# A helical minibinder on an SKP1-like protein, mutation by mutation

The target is an SKP1-like protein from the PACMAD clade of grasses. SKP1 proteins are adaptors that link F-box proteins to the rest of a ubiquitin ligase.

Target sequence: MAAADSCDGISTSGGGWEKTVTLVSSDDARFEVREAAASLSQTVRRMIRAGGDGGIPLPKVDARTLSTVLEYCNKHAAVPAPAPESSSAEAAAVDLEWFDKELMHVDLATLCSLIRAADYLEVAGLLDLTCKTVADMIKSKTAEEIRQMFGIQNDFTPEEEEQLSRENAGVFE

The binder is a 72-residue minibinder with three helices, of which helix 1 and helix 3 face the target.

Starting binder sequence: GSSSSLSRKEEIRLAAKYLRLLPEAAEEGDDEKTDEFSERLMNIIDNSENLSPDQKEMFFIMIFVIVRSYSR

The predicted pose of the binder on its target:
């Protein structure tokens, strides 16, 4: 994926004992992922348990979408370290919420791709997150903004647009 | 024969209307309205001759999303 000049060395230096799996996107990009992170996908988890630990094909997810799914999975994978203080658990929860919020700063087409991927891969947390993000976007939009979100060509006259806006006034407040 | 010959602009207007109404019905827990608005919207989208398959898919995803995210 990345050039071989720096990222490969970095990704192997910190995890000599961590088990990884290789995932292969629909466009043949290869991703080496910690097994704990990959196992947030129930689809991938089942393939790992069936003896697939290298070159697990994911024919329904392209590299761009898979990269984003794996960002989510890497961040959300549990680190087995029991915290004796509840205040550090609260700080971790806030950090995770901020991460999710930033991850969702993408366009609608990307969100739809993530929804399809999260459904196929059975990453329940990501599916819930992306669906809520899209729902909130729709609730906050005017009719014209909804048309723009779907890429529908606007050939309404100015008078038709004004009438449509009046019919939908206050809709997404 | 109310919906058999909708123009593209009428389809967009009706779809926008139900997309506006659906989240409110789902959030209020009004299952009867949620089902009605979902069904009407899905029928408009499914029968449209003016939307590409990609656009139809995006609309179906929107309906799924709204019902999932606001319903209990």
């Amino acid at each position: 994926m990345a050039a071989a000049d720096s990222c490969d060395g970095i990704s192997t230096s910190g995890g000599g004992w961590e088990k990884t799996v290789t995932l292969v996107s629909s466009d043949d990009a290869r991703f080496e992922v910690r097994e704990a992170a990959a196992s947030l996908s129930q689809t991938v988890r089942r393939m790992i348990r069936a003896g697939g630990d290298g070159g697990i094909p994911l024919p329904k997810v392209d590299a761009r979408t898979l990269s984003t799914v794996l960002e989510y999975c890497n961040k959300h994978a549990a680190v087995p370290a029991p915290a004796p203080e509840s205040s550090s658990a609260e700080a971790a929860a806030v950090d995770l919420e901020w991460f999710d919020k930033e991850l969702m700063h993408v366009d609608l087409a990307t969100l739809c791709s993530l929804i399809r991927a999260a459904d196929y891969l059975e990453v329940a947390g990501l599916l819930d997150l992306t669906c809520k993000t899209v729902a909130d976007m729709i609730k906050s939009k005017t009719a014209e903004e909804i048309r723009q979100m779907f890429g529908i060509q606007n050939d309404f006259t100015p008078e038709e647009e004004e009438q449509l806006s009046r019919e939908n006034a206050g809709v997404f407040e | 024969g109310s919906s058999s010959s909708l123009s593209r602009k009428e389809e967009i207007r009706l779809a926008a209307k139900y997309l506006r109404l659906l989240p409110e019905a789902a959030e209020e827990g009004d299952d009867e309205k949620t089902d009605e608005f979902s069904e009407r919207l899905m029928n408009i989208i499914d029968n449209s001759e003016n939307l590409s398959p990609d656009q139809k898919e995006m609309f179906f995803i929107m309906i799924f999303v709204i019902v999932r995210s606001y319903s209990r």

No binding measurement stands behind anything below: structures and effects alike are predicted.

The site lies in the helical second half of the target. Its greasy surface includes the target's L108, C112, I115, V134, I138 and F150, and charged residues ring it: R116, D128, K139, R147 and D155. In the starting model, binder helix 3 covers the greasy part with M58, F59, I61, M62, V65 and I66, while its E57 and R68 form salt bridges with the target's R116 and D128. Helix 1 runs along the other side, where binder R8 pairs with target D155 and binder K9 with target E160.

Each variant is compared with the template, meaning the best design so far. A variant predicted to do better becomes the next template; otherwise the template stays as it is.

## R20H + I61L

R20H is on helix 1 and I61L on helix 3. Judged against the starting design, this variant's predicted hold on the target is firmer, so both mutations enter the template. R20 rests against the target's F172; H20 instead hydrogen-bonds to the backbone of K141. L61 keeps the contacts I61 has, with C112 and I115. Nearby, binder P23 now meets K139 and V65 meets I115, while Y70 lets go of K139. The new hydrogen bond may help, but the two mutations arrive together and cannot be credited separately.

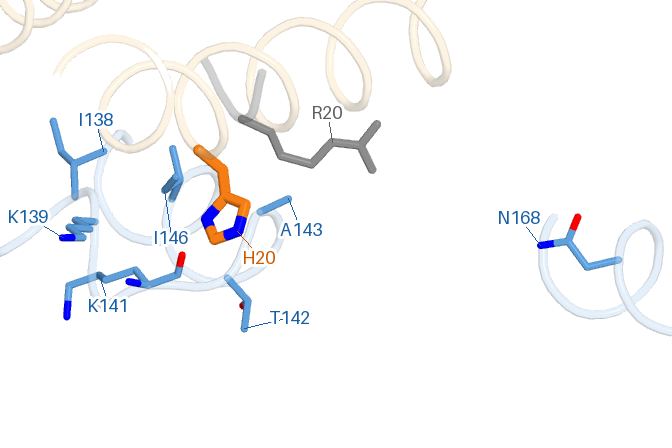
Close-up of R20H, with the old side chain gray, the new one orange and target residues including K141, K139 and I146 blue. Dashes in these pictures mark polar contacts in a single prediction; a bond that most other predictions lack is treated as absent in the text.

## A16R

This mutation swaps a small helix 1 residue for a long, charged one. A16R likely disfavors complex formation, so the template keeps A16. That alanine nestles against the target's A143 and R147. The model finds no reliable placement for R16, so its new contacts cannot be read. A plausible reason is that a bulky positive side chain fits poorly where a small one sits beside the target's own arginine.

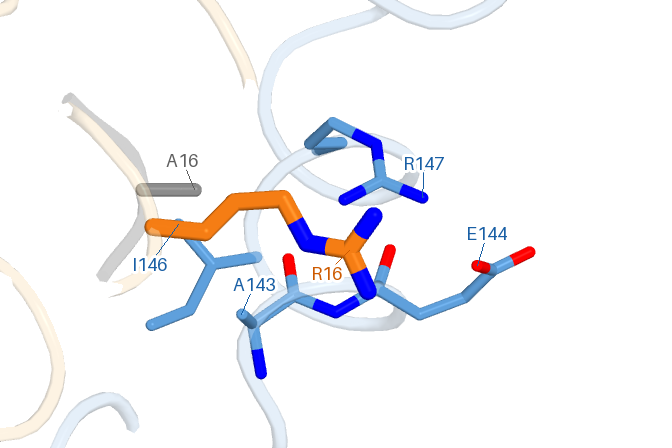
Close-up of A16R, laid onto the template's pose, with target residues A143, E144, I146 and R147.

## K9E + E27K

Both mutations reverse a charge on helix 1. Against the target, this variant is predicted to perform worse than the template, and neither mutation is kept. In the template, K9 lies against F156 and forms a salt bridge with E160, while E27 forms one with K139. After the swap each side chain would face a target residue of its own charge, which probably costs binding. The variant's pose is too uncertain to show what replaces the lost pairs, or which loss matters more.

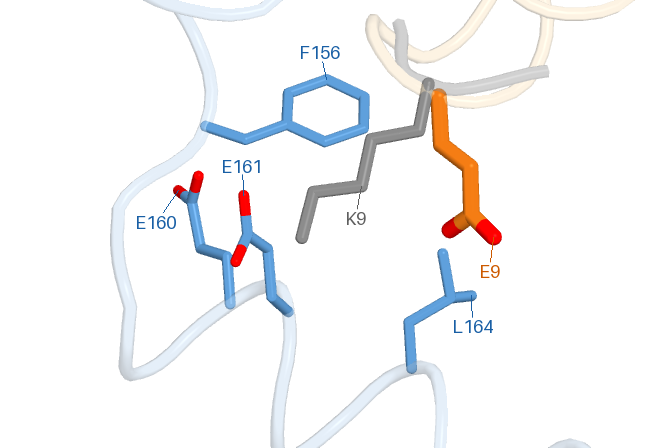
Close-up of K9E, laid onto the template's pose, with target residues F156, E160, E161 and L164.

## R13Q

This helix 1 mutation removes a charge but keeps a polar side chain. Variant R13Q is annotated, by prediction, as affinity-preserving, and the template keeps R13. The arginine touches the target's L164; the glutamine touches R147 instead, and binder L61 picks up R116. One modest contact replaces another, which may be why the balance holds.

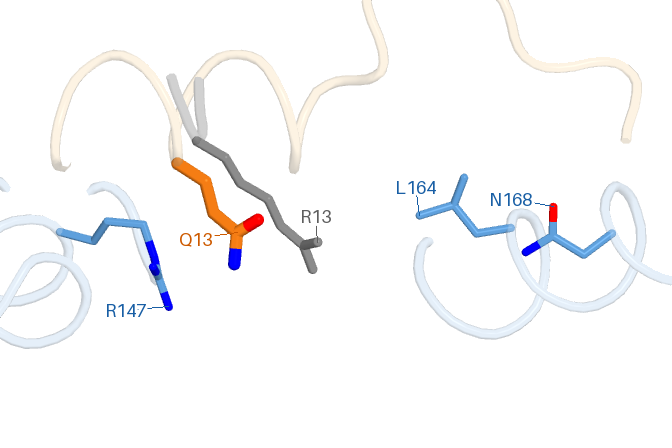
Close-up of R13Q with target residues R147, L164 and N168.

## R68S

Here a long, charged helix 3 residue becomes a short, neutral one. If R68S is tested, it should come out behind the template, which therefore retains R68. The arginine does two jobs: it lies along the target's L127 and C131, and it forms a salt bridge with D128. Serine has neither the length nor the charge for this, the likely reason for the predicted loss. The variant's own contacts are not modelled reliably.

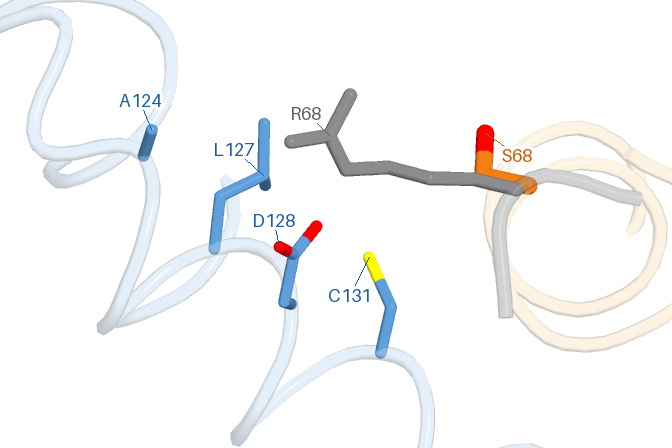
Close-up of R68S with target residues A124, L127, D128 and C131.

## V65Q

This mutation puts a polar side chain in the middle of helix 3. Judged against the template, the V65Q variant's hold on the target is predicted to be looser, and V65 stays. The valine sits among I115, C131, V134 and A135, a mostly greasy patch of the target. Glutamine is larger and polar, so burying it there probably carries a cost. Its actual position remains unclear in the model.

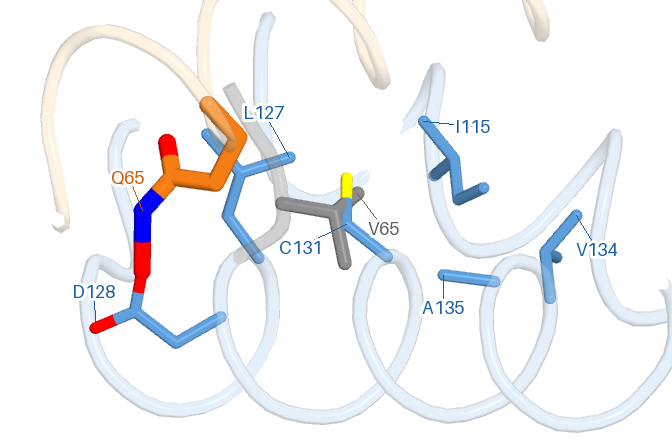
Close-up of V65Q with target residues I115, C131, V134 and A135.

## E27G + Q55R

E27G strips a side chain from helix 1, and Q55R adds a positive charge to helix 3. Together they likely disfavor complex formation, so neither is carried forward. E27 pairs with the target's K139, and glycine cannot; that lost salt bridge is a reasonable suspect. Q55 only grazes I152 in the template. No dependable contacts are modelled for either new residue, so the share of Q55R stays open.

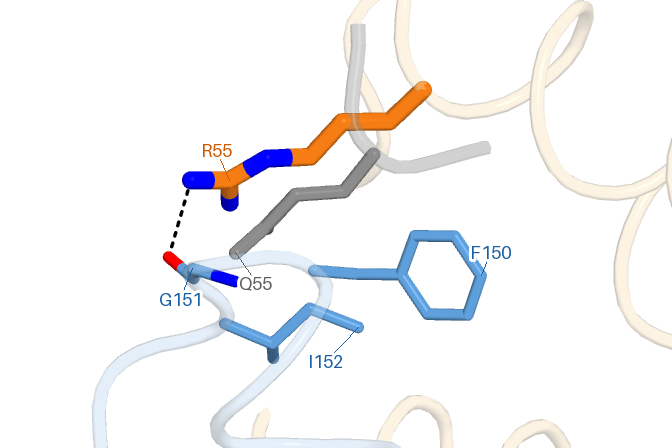
Close-up of Q55R with target residues F150, G151 and I152.

## N50K + L61V + V65D

N50K falls in a loop, while L61V and V65D are on helix 3. Against the target, this variant is predicted to perform far worse than the template, which is left unchanged. N50 makes no lasting contact with the target. L61 rests on C112 and I115, and V65 on I115, C131, V134 and A135. A negative charge in that greasy patch is the likeliest culprit, in keeping with the poor showing of V65Q, but the three effects cannot be untangled and the variant's pose is unreliable.

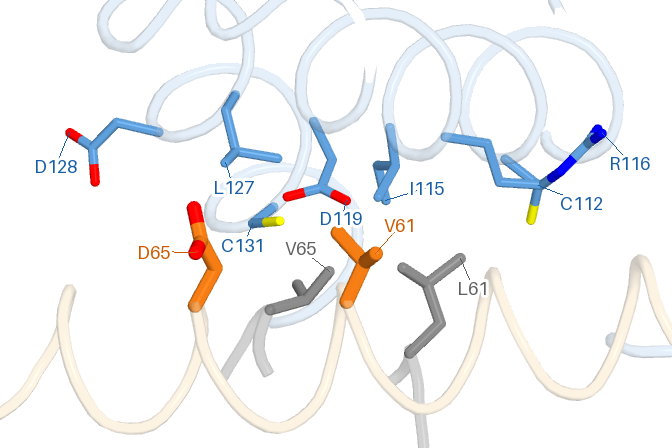
Close-up of V65D and L61V with target residues including C112, I115, D128 and C131.

## K17E

This helix 1 mutation turns a positive charge negative. Variant K17E is annotated, by prediction, as strongly affinity-enhancing, and E17 joins the template. The contacts do not explain so large an effect: K17 and E17 both make only a light touch on the target's A143. The one other change is that neighboring A16 gains contact with I146. A longer-range benefit from the new charge is possible, but the model does not show one.

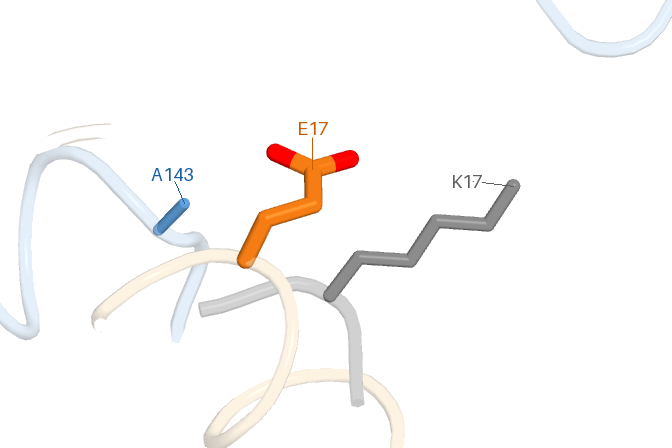
Close-up of K17E with target residue A143.

## P23D + M62F

P23D is on helix 1 and M62F on helix 3. If this pair is tested, it should come out far behind the template, so P23 and M62 remain. The count of contacts would not suggest this. F62 keeps V134, I138 and F150 and adds L108 and M149, while D23 trades K139 for I138. Elsewhere, however, S69 loses its hydrogen bond to the backbone of C131, and both S69 and Y70 lose K132. Perhaps the bulkier phenylalanine fits only at the expense of its neighbors, though P23D may be to blame as well.

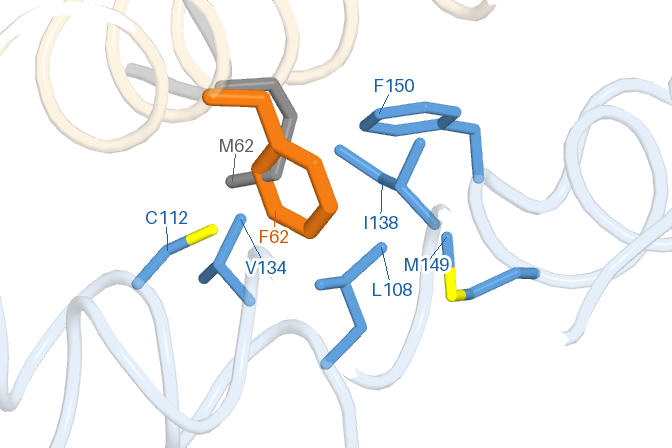
Close-up of M62F with target residues including L108, V134, I138, M149 and F150.

## F59L

This mutation replaces an aromatic helix 3 residue with a smaller greasy one. Judged against the template, the F59L variant's predicted hold on the target is neither firmer nor looser, and F59 stays for now. F59 touches F150 and I152; L59 keeps only F150. Since leucine is still greasy, contact with F150 may be enough here.

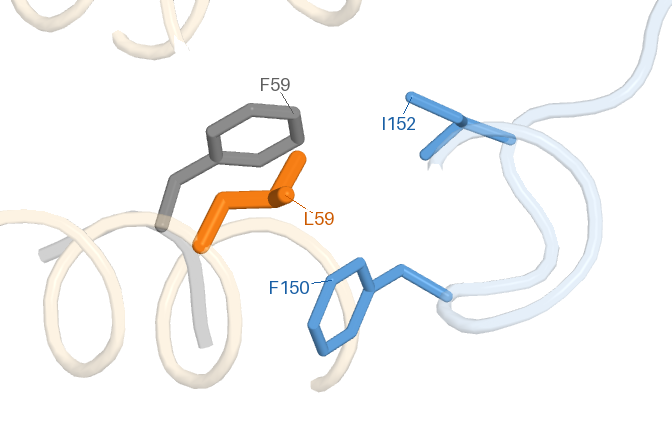
Close-up of F59L with target residues F150 and I152.

## V65A

Position 65 on helix 3 now receives a smaller nonpolar side chain. V65A likely favors complex formation, and A65 enters the template. The valine meets C131, V134 and A135; the alanine keeps the first two, while nearby L61 gains R116. The smaller side chain may let the helix settle better while staying nonpolar, unlike the glutamine and aspartate modelled here before.

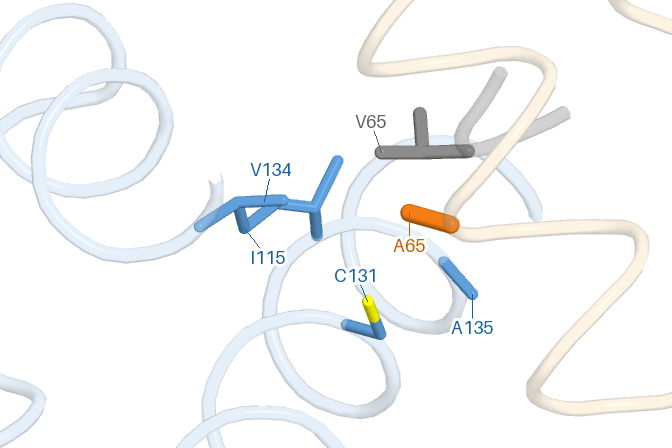
Close-up of V65A with target residues I115, C131, V134 and A135.

## S2P

This mutation is near the start of the binder, at the beginning of helix 1. Against the target, the S2P variant is predicted to perform on par with the template, which keeps S2. Neither serine nor proline makes a lasting contact with the target, which fits the lack of effect.

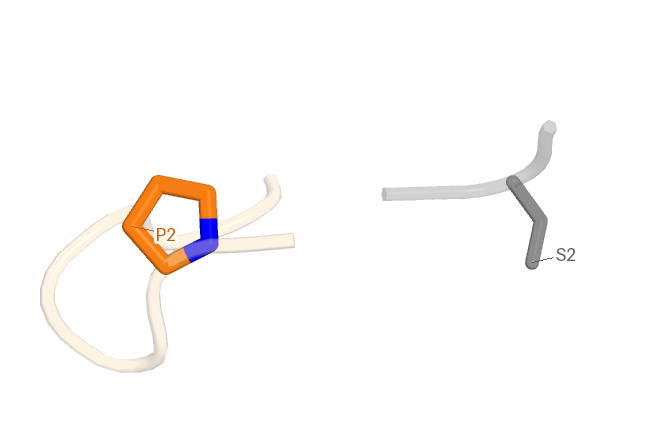
Close-up of S2P, with the old binder laid onto the new pose and no target residue close enough to be drawn.

## L21M

This helix 1 mutation exchanges one greasy side chain for another. Variant L21M is annotated, by prediction, as affinity-preserving, and L21 stays. Neither residue holds a steady contact with the target, so a similar side chain has little to change.

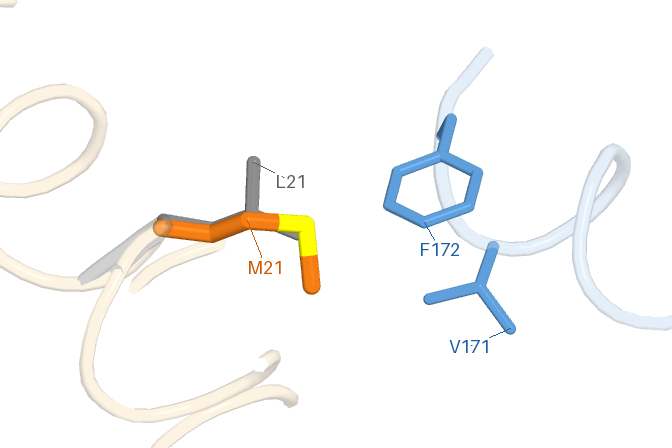
Close-up of L21M, with the old binder laid onto the new pose and target residues V171 and F172.

## L19R + Q55L + F59P

L19R is on helix 1, and Q55L and F59P are on helix 3. If this variant is tested, it should come out far behind the template, and none of the three is adopted. L19 lies against the target's I138 and I146, where a charged arginine is a poor match. F59 meets F150, and proline tends to break a helix. Either could account for the loss. Q55 has no steady contact to lose, and the variant's pose is too unsure to apportion blame.

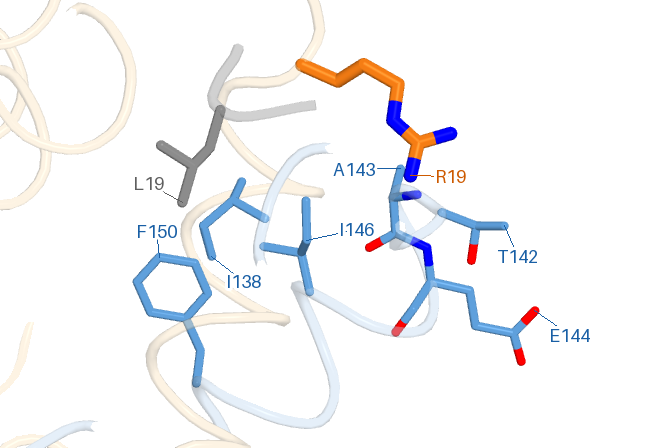
Close-up of L19R, laid onto the template's pose, with target residues including I138, A143 and I146.

## F37I + F59L + S69T

F37I is on helix 2, and F59L and S69T are on helix 3. Judged against the template, this variant's predicted hold on the target is firmer, and all three mutations are carried forward. I37, like F37, stays clear of the target. L59 keeps F150. T69 preserves the hydrogen bonds to the backbone of C131 and K132 and adds contact with A135, while M62 loses V134 and Y70 loses K132. Threonine's extra methyl group may help, but F59L alone makes no predicted difference on an earlier template, and no variant isolates the other two.

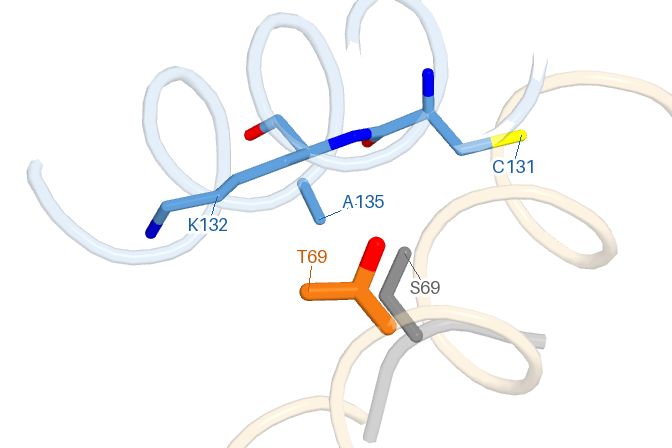
Close-up of S69T with target residues C131, K132 and A135.

## L21M on the newer template

The same helix 1 mutation is now made beside I37, L59 and T69. L21M likely leaves complex formation unaffected, as before, and the template keeps L21. Again neither side chain has a steady contact with the target.

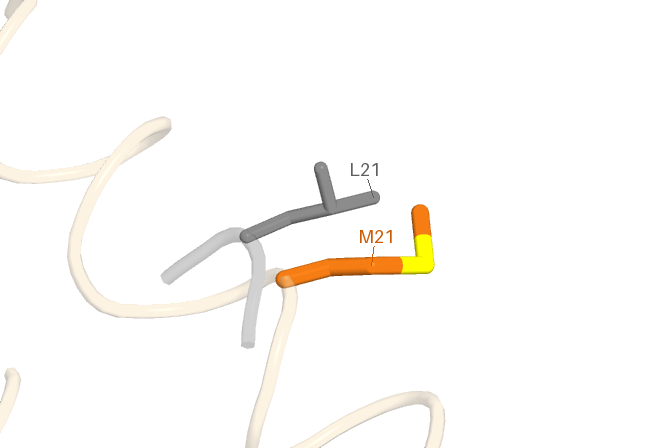
Close-up of L21M with no target residue close enough to be drawn.

## The final design

The best design carries R20H, I61L, K17E, V65A, F37I, F59L and S69T, and is predicted to bind far better than the starting one.

Final binder sequence: GSSSSLSRKEEIRLAAEYLHLLPEAAEEGDDEKTDEISERLMNIIDNSENLSPDQKEMLFLMIFAIVRTYSR

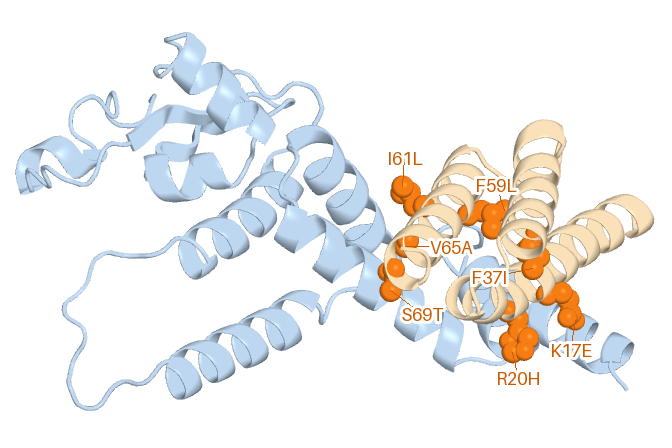
The whole final complex, with the target pale blue, the binder pale orange and the side chains that differ from the start shown as orange spheres.

## What this target wants from a binder

The predictions favor a helix 3 that is greasy in the middle and charged at chosen points. Positions 58, 59, 61, 62 and 66 supply nonpolar side chains to the surface around the target's L108, C112, I138 and F150. At 59, leucine serves as well as phenylalanine when changed alone; proline appears only in a poor combination. Position 65 wants to be small and nonpolar: alanine beats valine, glutamine does worse, and aspartate is part of a much weaker variant. Phenylalanine at 62 also looks risky, though it is tried only alongside P23D.

Charges should answer the target's own. R68 opposite D128 has the clearest support, since its loss alone is predicted to hurt. E27 opposite K139 looks worth keeping, although both variants that remove it change a second residue. E57 opposite R116 and R8 opposite D155 persist in the final model but are never varied. Position 69 suits a small hydroxyl side chain that hydrogen-bonds to the target's backbone, with threonine favored only as part of a set.

On helix 1, position 16 should stay small, and position 19 probably greasy. H20 gains a backbone hydrogen bond, but its benefit is not separated from that of L61. Glutamate at 17 has the largest predicted benefit of any single mutation, for reasons the contacts leave open. Positions 2, 13 and 21 tolerate the changes tried, so they offer little to gain from similar swaps. Above all, the predictions advise against polar or charged residues in the greasy center, and against judging a mutation by its number of contacts alone.